# Shaping a minibinder for an S-layer homology domain

A tryptophan, the largest of the amino acids, sits in a loop of the site we are looking at, in the company of other aromatic rings and charges of both signs. It belongs to our target, an S-layer homology domain-containing protein from Tissierellia.

Target sequence: MVTSEDAPKLIIEDHYAYMFGYPNLTFRSDNNMTRAEATAMFARIMEQKPIIGKQYPSDFKDVKDGDWYYDAIGFMKDMGVISGYPDGTFKPDAPITRGEFAMMASKFAKLSPFSSNSFSDLQENHWAFGVINSAVSKGWVNGYPDGTFKADREITRAEVVTIVNRMLNRKADEGFVLENQHLLVQFKDINKSQWAYLNIMEATHGHDYSRKTNGIDEIWHRLNGKDFPFAVVGYFEK

Our starting minibinder, 74 residues long: MSEAQEYMNKIIYNMLVQVKEYLLKNHGIDIDPDEVDLSDILDVSKIDENIPEEEFRYKVAVKLGEFVDEILAQ

Structure prediction before any mutation:
Amino acid sequence: MVTSEDAPKLIIEDHYAYMFGYPNLTFRSDNNMTRAEATAMFARIMEQKPIIGKQYPSDFKDVKDGDWYYDAIGFMKDMGVISGYPDGTFKPDAPITRGEFAMMASKFAKLSPFSSNSFSDLQENHWAFGVINSAVSKGWVNGYPDGTFKADREITRAEVVTIVNRMLNRKADEGFVLENQHLLVQFKDINKSQWAYLNIMEATHGHDYSRKTNGIDEIWHRLNGKDFPFAVVGYFEK
Amino acid sequence: MSEAQEYMNKIIYNMLVQVKEYLLKNHGIDIDPDEVDLSDILDVSKIDENIPEEEFRYKVAVKLGEFVDEILAQ
Repeated sequence: MVTSEDAPKLIIEDHYAYMFGYPNLTFRSDNNMTRAEATAMFARIMEQKPIIGKQYPSDFKDVKDGDWYYDAIGFMKDMGVISGYPDGTFKPDAPITRGEFAMMASKFAKLSPFSSNSFSDLQENHWAFGVINSAVSKGWVNGYPDGTFKADREITRAEVVTIVNRMLNRKADEGFVLENQHLLVQFKDINKSQWAYLNIMEATHGHDYSRKTNGIDEIWHRLNGKDFPFAVVGYFEK
Repeated sequence: MSEAQEYMNKIIYNMLVQVKEYLLKNHGIDIDPDEVDLSDILDVSKIDENIPEEEFRYKVAVKLGEFVDEILAQ
């Protein structure tokens, strides 16, 4: 059993790219993320790394050797970040819900197991009640203005980068981004007026940075072209 | 070459730079990414430009693993 001292940890100090977009130069911020994609993303940003060349079988009925996510899912199961359904499946191609994402995120922090509830659509017997309310109280996720959480709603890619940046204590330097737009990936479907724009730029561009005196805001010194490598299948960790 | 193909080749090149760093650090072998024909790693003309980012990078990683294996077998 993984203890809180042995719990997986996220890489906080290096601000490398962890989401990339599509080769056709789109990010698709309103698209859903699959369970496999969320699993692989967290695997990339963890301090604990799979062993290069080792296979990580998960024994899920619907995760087969040769699938791109095979070792990411097996490794992350071994780390205690993910678990399957009672029928022995993982459903890697299913969209991940907001509640499932909150549960996955909860594995990277010491969260209070009990929190007060402020959501009209979340019952105390909901399987993710504690972790959702803890993640909200930690400031990682927000409810909607109408007082709901919508735990069964499929999470969007824009929501993912927003949550993950908060978990990683990453906040784009708006001045740098706006001043240096010619250096950024020119996603055809993203513009600077979009609500998630800065979070998308933070997630998709590796950068050297320092902190302002408040210890929170970043000063970006340069884009460094670095990303968190997908290290589980012949891919090399830097 | 299409805009998407240029972007895919940029991704392959950046990953090949990571391979250069790996080979130099761990095996003392110094390759020049600019001398590698990227189509020998992966021919992007046959790749669907709507391919998800994780799948594309996985395909490249498999090919780069083969490239590394060939170098180390010499």

The binder meets the target with two helices and the loop leading into the second. We build each mutant on the best design so far, the current lead, and compare the two. All the structures and effects come from computational prediction, not measurement, and real binding may differ.

## 1. Tyrosine 58 to leucine

With tyrosine 58 changed to leucine, association is predicted to be less favorable than for the starting design. In the binder's second helix, Tyr58 rests against that loop tryptophan, the target's Trp68. With leucine, the binder has no reliable placement. Leucine is still hydrophobic, so perhaps the ring's reach or its hydroxyl matters. We keep tyrosine.

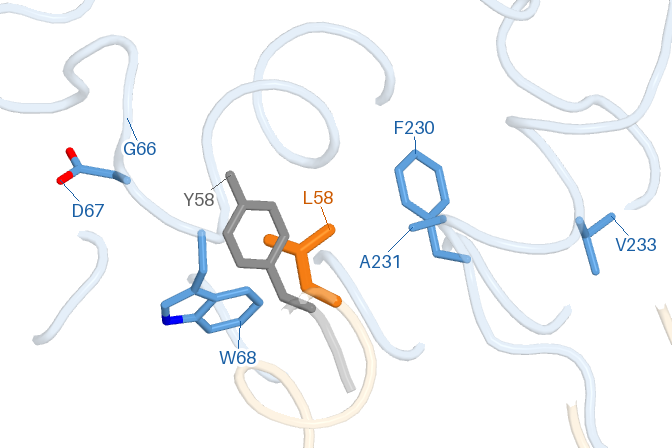
Tyrosine 58 to leucine, with the old side chain gray, the new one orange, and target residues including Trp68 and Phe230 blue. These views use one predicted model apiece and draw its polar contacts as dashes; the text counts only contacts that most of the models share.

## 2. Glutamate 21 to aspartate, proline 52 to tyrosine

Here we take glutamate 21 to aspartate and proline 52 to tyrosine: predicted binding holds about level. Position 21, in the binder's first helix, makes no lasting contact either way. In the loop, the new tyrosine keeps proline's contact with target Tyr22 and also reaches target Glu37 and Trp68. The extra contact brings no evident benefit, and neither mutation is kept.

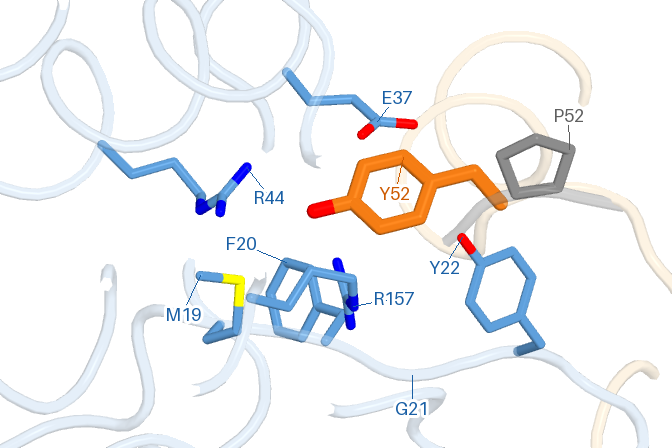
Proline 52 to tyrosine, with target Tyr22, Glu37 and Arg44.

## 3. Glutamate 21 to glutamine, glutamate 53 to arginine

With glutamate 21 to glutamine and glutamate 53 to arginine in place, the binder is expected to bind worse. Its Glu53, at the start of the second helix, lies against target Phe20 and Gly21 and hydrogen bonds to the glycine's backbone. The mutant cannot be positioned with confidence. Since position 21 has no steady contact, I suspect the arginine, though the pair does not prove it. We drop both.

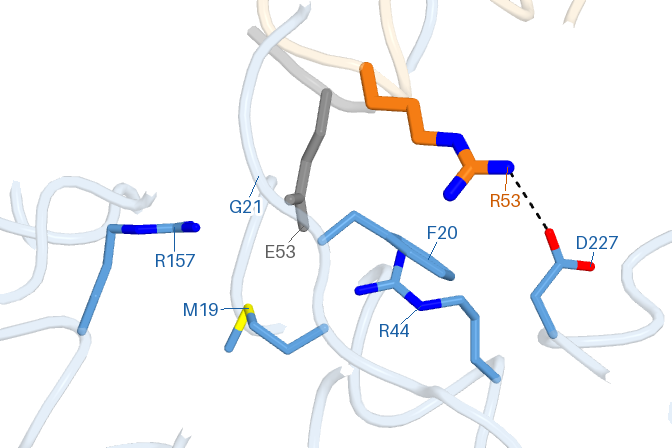
Glutamate 53 to arginine, with target Phe20, Gly21, Arg44 and Arg157.

## 4. Glutamine 18 to alanine, tyrosine 22 and arginine 57 to phenylalanine

Here's what glutamine 18 to alanine, tyrosine 22 to phenylalanine and arginine 57 to phenylalanine do: they leave modelled affinity about unchanged. Target Asp227 loses a hydrogen bond from binder Gln18 and a salt bridge from binder Arg57. Meanwhile, the new ring at 22, in the first helix, touches target Ile52 as well as Phe236, and the one at 57 meets target Phe20 and Arg44. New contacts may offset the lost polar ones. The current lead stays.

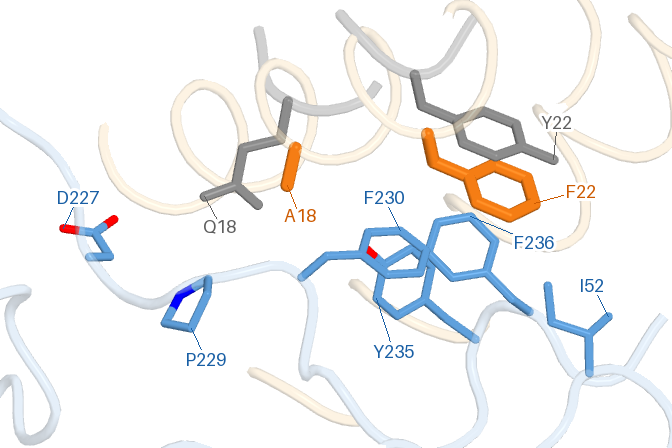
Tyrosine 22 to phenylalanine and glutamine 18 to alanine, with target Ile52, Asp227 and Phe236.

## 5. Glutamate 55 to tyrosine

One would expect the glutamate 55 to tyrosine mutant to bind more weakly than the current lead. Glu55, in the binder's second helix, leans on target Trp68. An aromatic partner for tryptophan sounds attractive, yet no dependable bound arrangement emerges. The ring may be too bulky here, and we leave it behind.

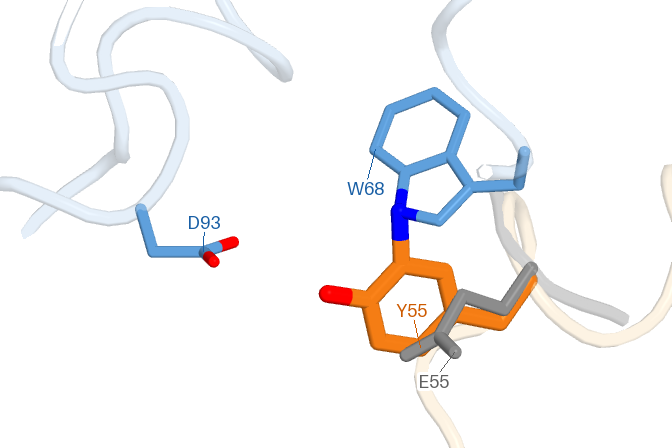
Glutamate 55 to tyrosine, with target Trp68 and Asp93.

## 6. Asparagine 50 to glutamate

For the binder carrying asparagine 50 to glutamate, computed association is on par with the current lead. This loop residue trades hydrogen bonds to target Asn24 and Arg28 for a salt bridge to Arg28. The binder also shifts, and its Glu49 lets go of target Asn24. Gain and loss may cancel, and we do not adopt the mutant.

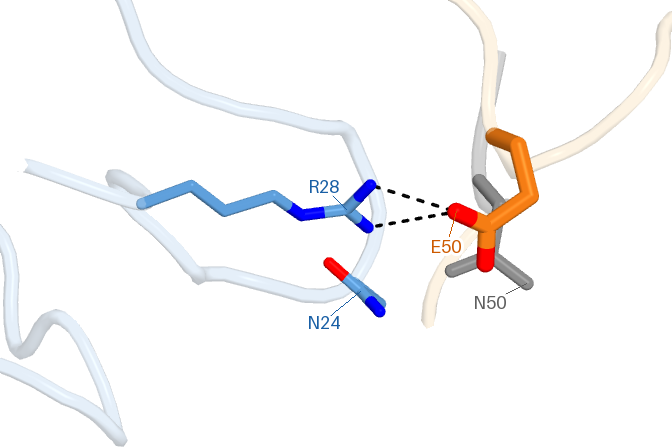
Asparagine 50 to glutamate, with target Asn24 and Arg28.

## 7. Tyrosine 7 to arginine, proline 52 to serine, glutamate 54 to aspartate

Now consider tyrosine 7 to arginine, proline 52 to serine and glutamate 54 to aspartate: predicted binding improves. In the first helix, binder Arg7 still touches target Pro23 and Leu25, but no longer Val185. Binder Ser52 stays against target Tyr22, and the shorter Asp54 keeps the salt bridge to target Arg44 while leaving Trp68.

Between them, binder Glu53 gains contact with target Tyr22 and Pro23. Perhaps the start of the second helix seats better, but we cannot credit any one mutation. All three enter the current lead.

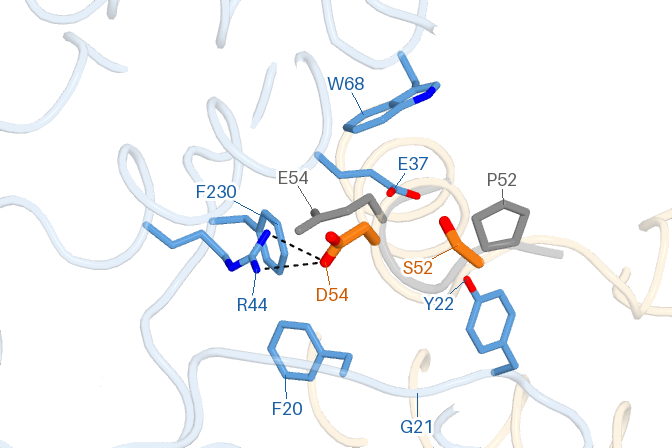
Glutamate 54 to aspartate and proline 52 to serine, with target Tyr22, Arg44 and Trp68.

## 8. Glutamine 18 to arginine, aspartate 54 and glutamate 55 to tryptophan

With glutamine 18 to arginine, aspartate 54 to tryptophan and glutamate 55 to tryptophan, the binder is predicted to bind far worse. The old residues supply, respectively, a hydrogen bond to target Asp227, the bridge to Arg44 and contact with Trp68. The mutant yields no trustworthy complex. Losing the charge pair while crowding two large rings together is a plausible cause. We keep none.

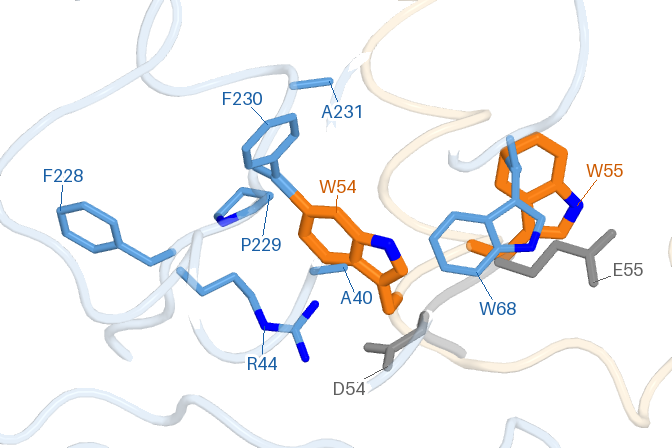
Aspartate 54 and glutamate 55 to tryptophan, with target Arg44, Trp68 and Phe230.

## 9. Methionine 8 to serine, aspartate 54 to glutamate, glutamate 55 to glutamine

What do methionine 8 to serine, aspartate 54 to glutamate and glutamate 55 to glutamine do? They keep computed affinity about the same. The binder shifts, and its Glu54 forms a salt bridge with target Arg157 instead of Arg44, adding hydrogen bonds to the target backbone at Phe20 and Gly21. Binder Gln55 still touches target Trp68. The first helix, however, loses contacts with target Pro23, Leu25 and Lys188, including the one from position 8. It looks like an even trade, and the current lead stands.

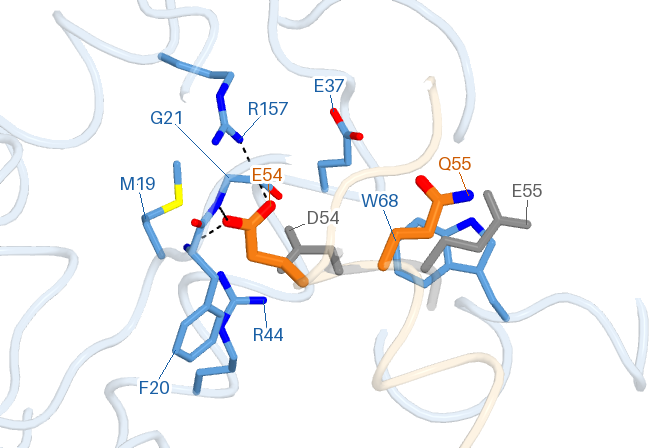
Aspartate 54 to glutamate and glutamate 55 to glutamine, with target Phe20, Arg44, Trp68 and Arg157.

## 10. Glutamate 53 to serine

We would expect the glutamate 53 to serine mutant to bind more weakly. In the current lead, Glu53 lies along target Gly21, Tyr22 and Pro23, with a hydrogen bond between its backbone and the glycine's. Serine touches only target Phe20, and as the binder moves, its Ser52 leaves target Tyr22, although its loop regains target Asn24. Glutamate seems to hold this segment in register, and we retain it.

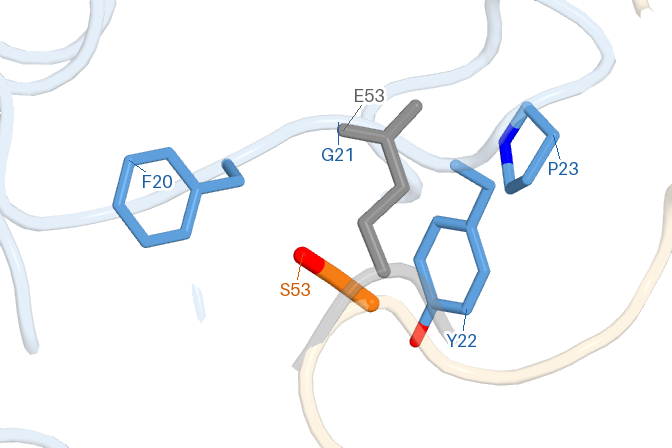
Glutamate 53 to serine, with target Phe20, Gly21, Tyr22 and Pro23.

## 11. Glutamate 55 to valine

For the binder carrying glutamate 55 to valine, modelled association is favored over the current lead. Valine keeps the contact with target Trp68 and adds target Glu37. Next door, binder Asp54 settles against target Met19 and Phe20, hydrogen bonding to the latter's backbone. A compact hydrophobic group probably suits the tryptophan. Removing an acid near Glu37 may help too, though the mutant containing neutral glutamine shows no net gain. Valine goes forward.

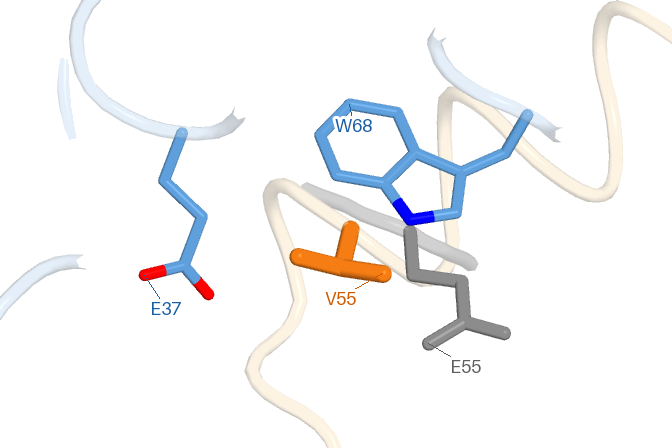
Glutamate 55 to valine, with target Glu37 and Trp68.

## 12. Serine 52 to glutamine

We turn to serine 52 to glutamine: predicted binding worsens sharply. Glutamine keeps the loop's contact with target Tyr22 and adds hydrogen bonds to target Glu37 and Arg157, while the binder's own Tyr22 loses touch with target Ile52. These contacts do not explain so large a drop. Nor does size alone, since an earlier mutant tolerates tyrosine here. Serine stays.

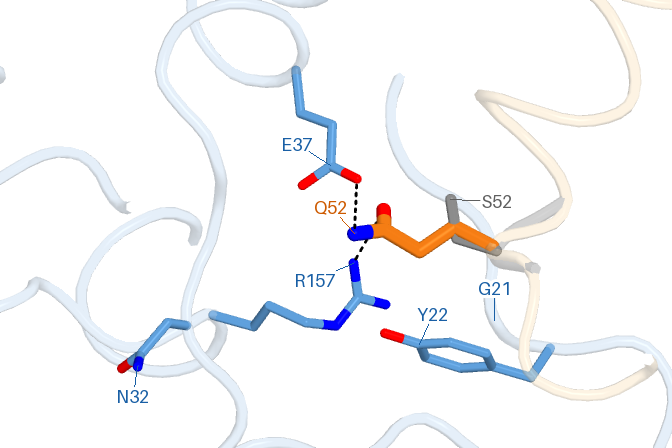
Serine 52 to glutamine, with target Tyr22, Glu37 and Arg157.

## 13. Tyrosine 22 to glutamine, glutamate 49 to aspartate, tyrosine 58 to lysine

With tyrosine 22 to glutamine, glutamate 49 to aspartate and tyrosine 58 to lysine in place, we expect far worse binding. Binder position 22 swaps target Ile52 for Phe236, and position 49 only grazes the target either way. In the current lead, Tyr58 nestles among target Ala40, Arg44, Trp68 and Phe230 and hydrogen bonds to the alanine's backbone. Lysine keeps just the aromatic neighbors, and its charge may be unwelcome near Arg44. That makes it my main suspect, although it is not tested alone. We discard all three.

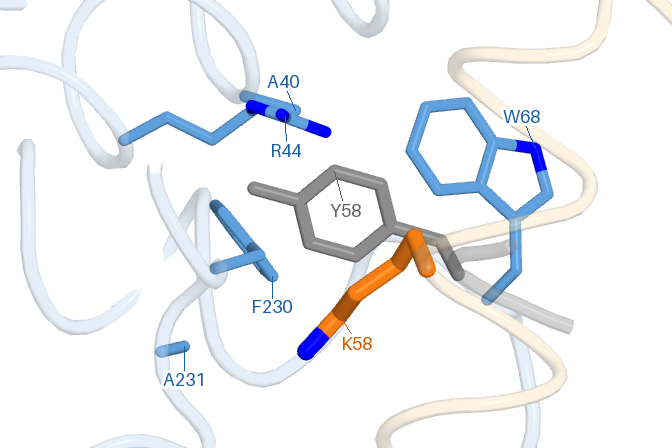
Tyrosine 58 to lysine, with target Ala40, Arg44, Trp68 and Phe230.

## 14. Asparagine 50 to glutamate, glycine 65 to lysine

Here's what asparagine 50 to glutamate and glycine 65 to lysine do together: they raise predicted affinity. Binder Glu50 turns a hydrogen bond with target Arg28 into a salt bridge. Along the second helix, where glycine merely brushes target Val232, lysine pairs with target Asp71, and it is generally a better helix former too. Glu50 alone is neutral in an earlier design, which points toward the lysine, but the background has changed. Both go forward.

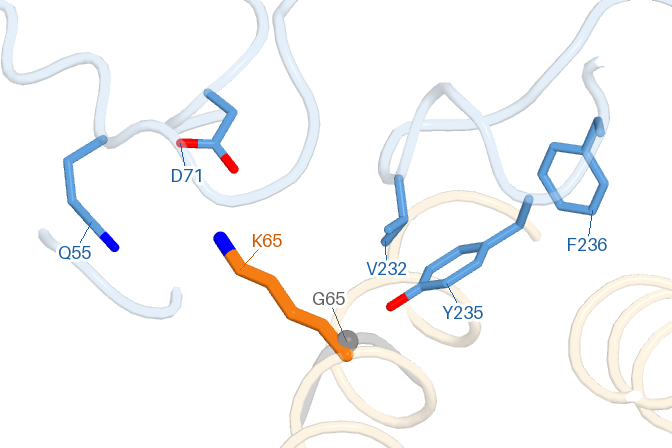
Glycine 65 to lysine, with target Asp71 and Val232.

## 15. Glutamate 50 to aspartate, serine 52 to proline

One would expect the mutant with glutamate 50 to aspartate and serine 52 to proline to bind much more weakly. Both loop positions keep their target partners, Arg28 and Tyr22. However, binder Asp54 loses its contact with target Met19 and its hydrogen bond to the Phe20 backbone. A shorter acid, a stiffer loop or both may displace the start of the helix. We keep neither.

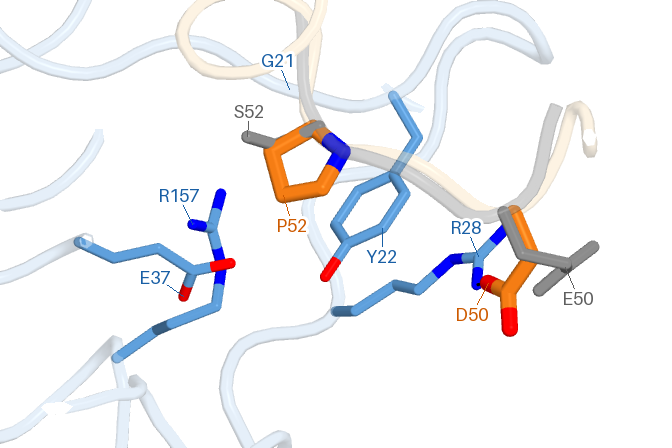
Serine 52 to proline and glutamate 50 to aspartate, with target Tyr22 and Arg28.

## What this target wants

Our best design is mutant 14, with a confidently modelled interface and far better predicted binding than the start. It carries Arg7, Glu50, Ser52, Asp54, Val55 and Lys65.

Its sequence: MSEAQERMNKIIYNMLVQVKEYLLKNHGIDIDPDEVDLSDILDVSKIDEEISEDVFRYKVAVKLKEFVDEILAQ

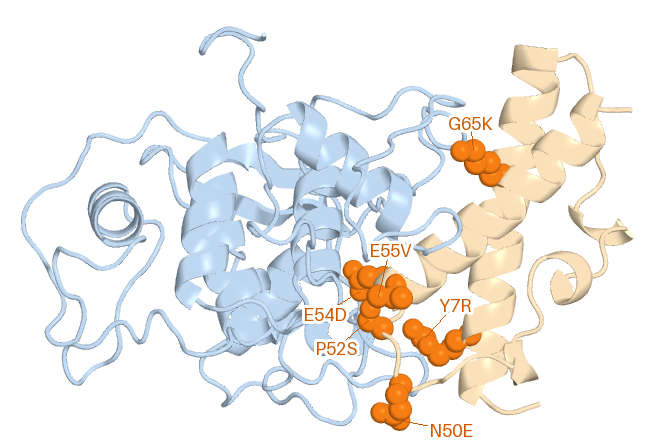
The whole final complex, with the target pale blue, the binder pale orange, and side chains that differ from the start as orange spheres.

The predictions favor an interface carried by binder positions 50 to 58. They prefer glutamate at 53, lying along target Gly21 to Pro23, and an acid at 54, where aspartate pairs with target Arg44. Against target Trp68, they favor a compact valine at 55 and a tyrosine at 58 that also reaches the backbone of target Ala40. Serine suits position 52, beside target Tyr22.

Around this center, the favored design matches charges: binder Glu50 with target Arg28, binder Lys65 with target Asp71, and binder Arg57 with target Asp227, though that last pair appears replaceable. The first helix adds contact with target Pro23.

The predictions argue against tyrosine at 55, leucine at 58, serine at 53 and glutamine at 52. Combined mutants also cast suspicion on arginine at 53, tryptophans at 54 and 55, lysine at 58, and aspartate at 50 together with proline at 52. And they caution us against judging a mutation by the hydrogen bonds it adds, because a side chain can gain partners while the modelled binding of the whole design weakens.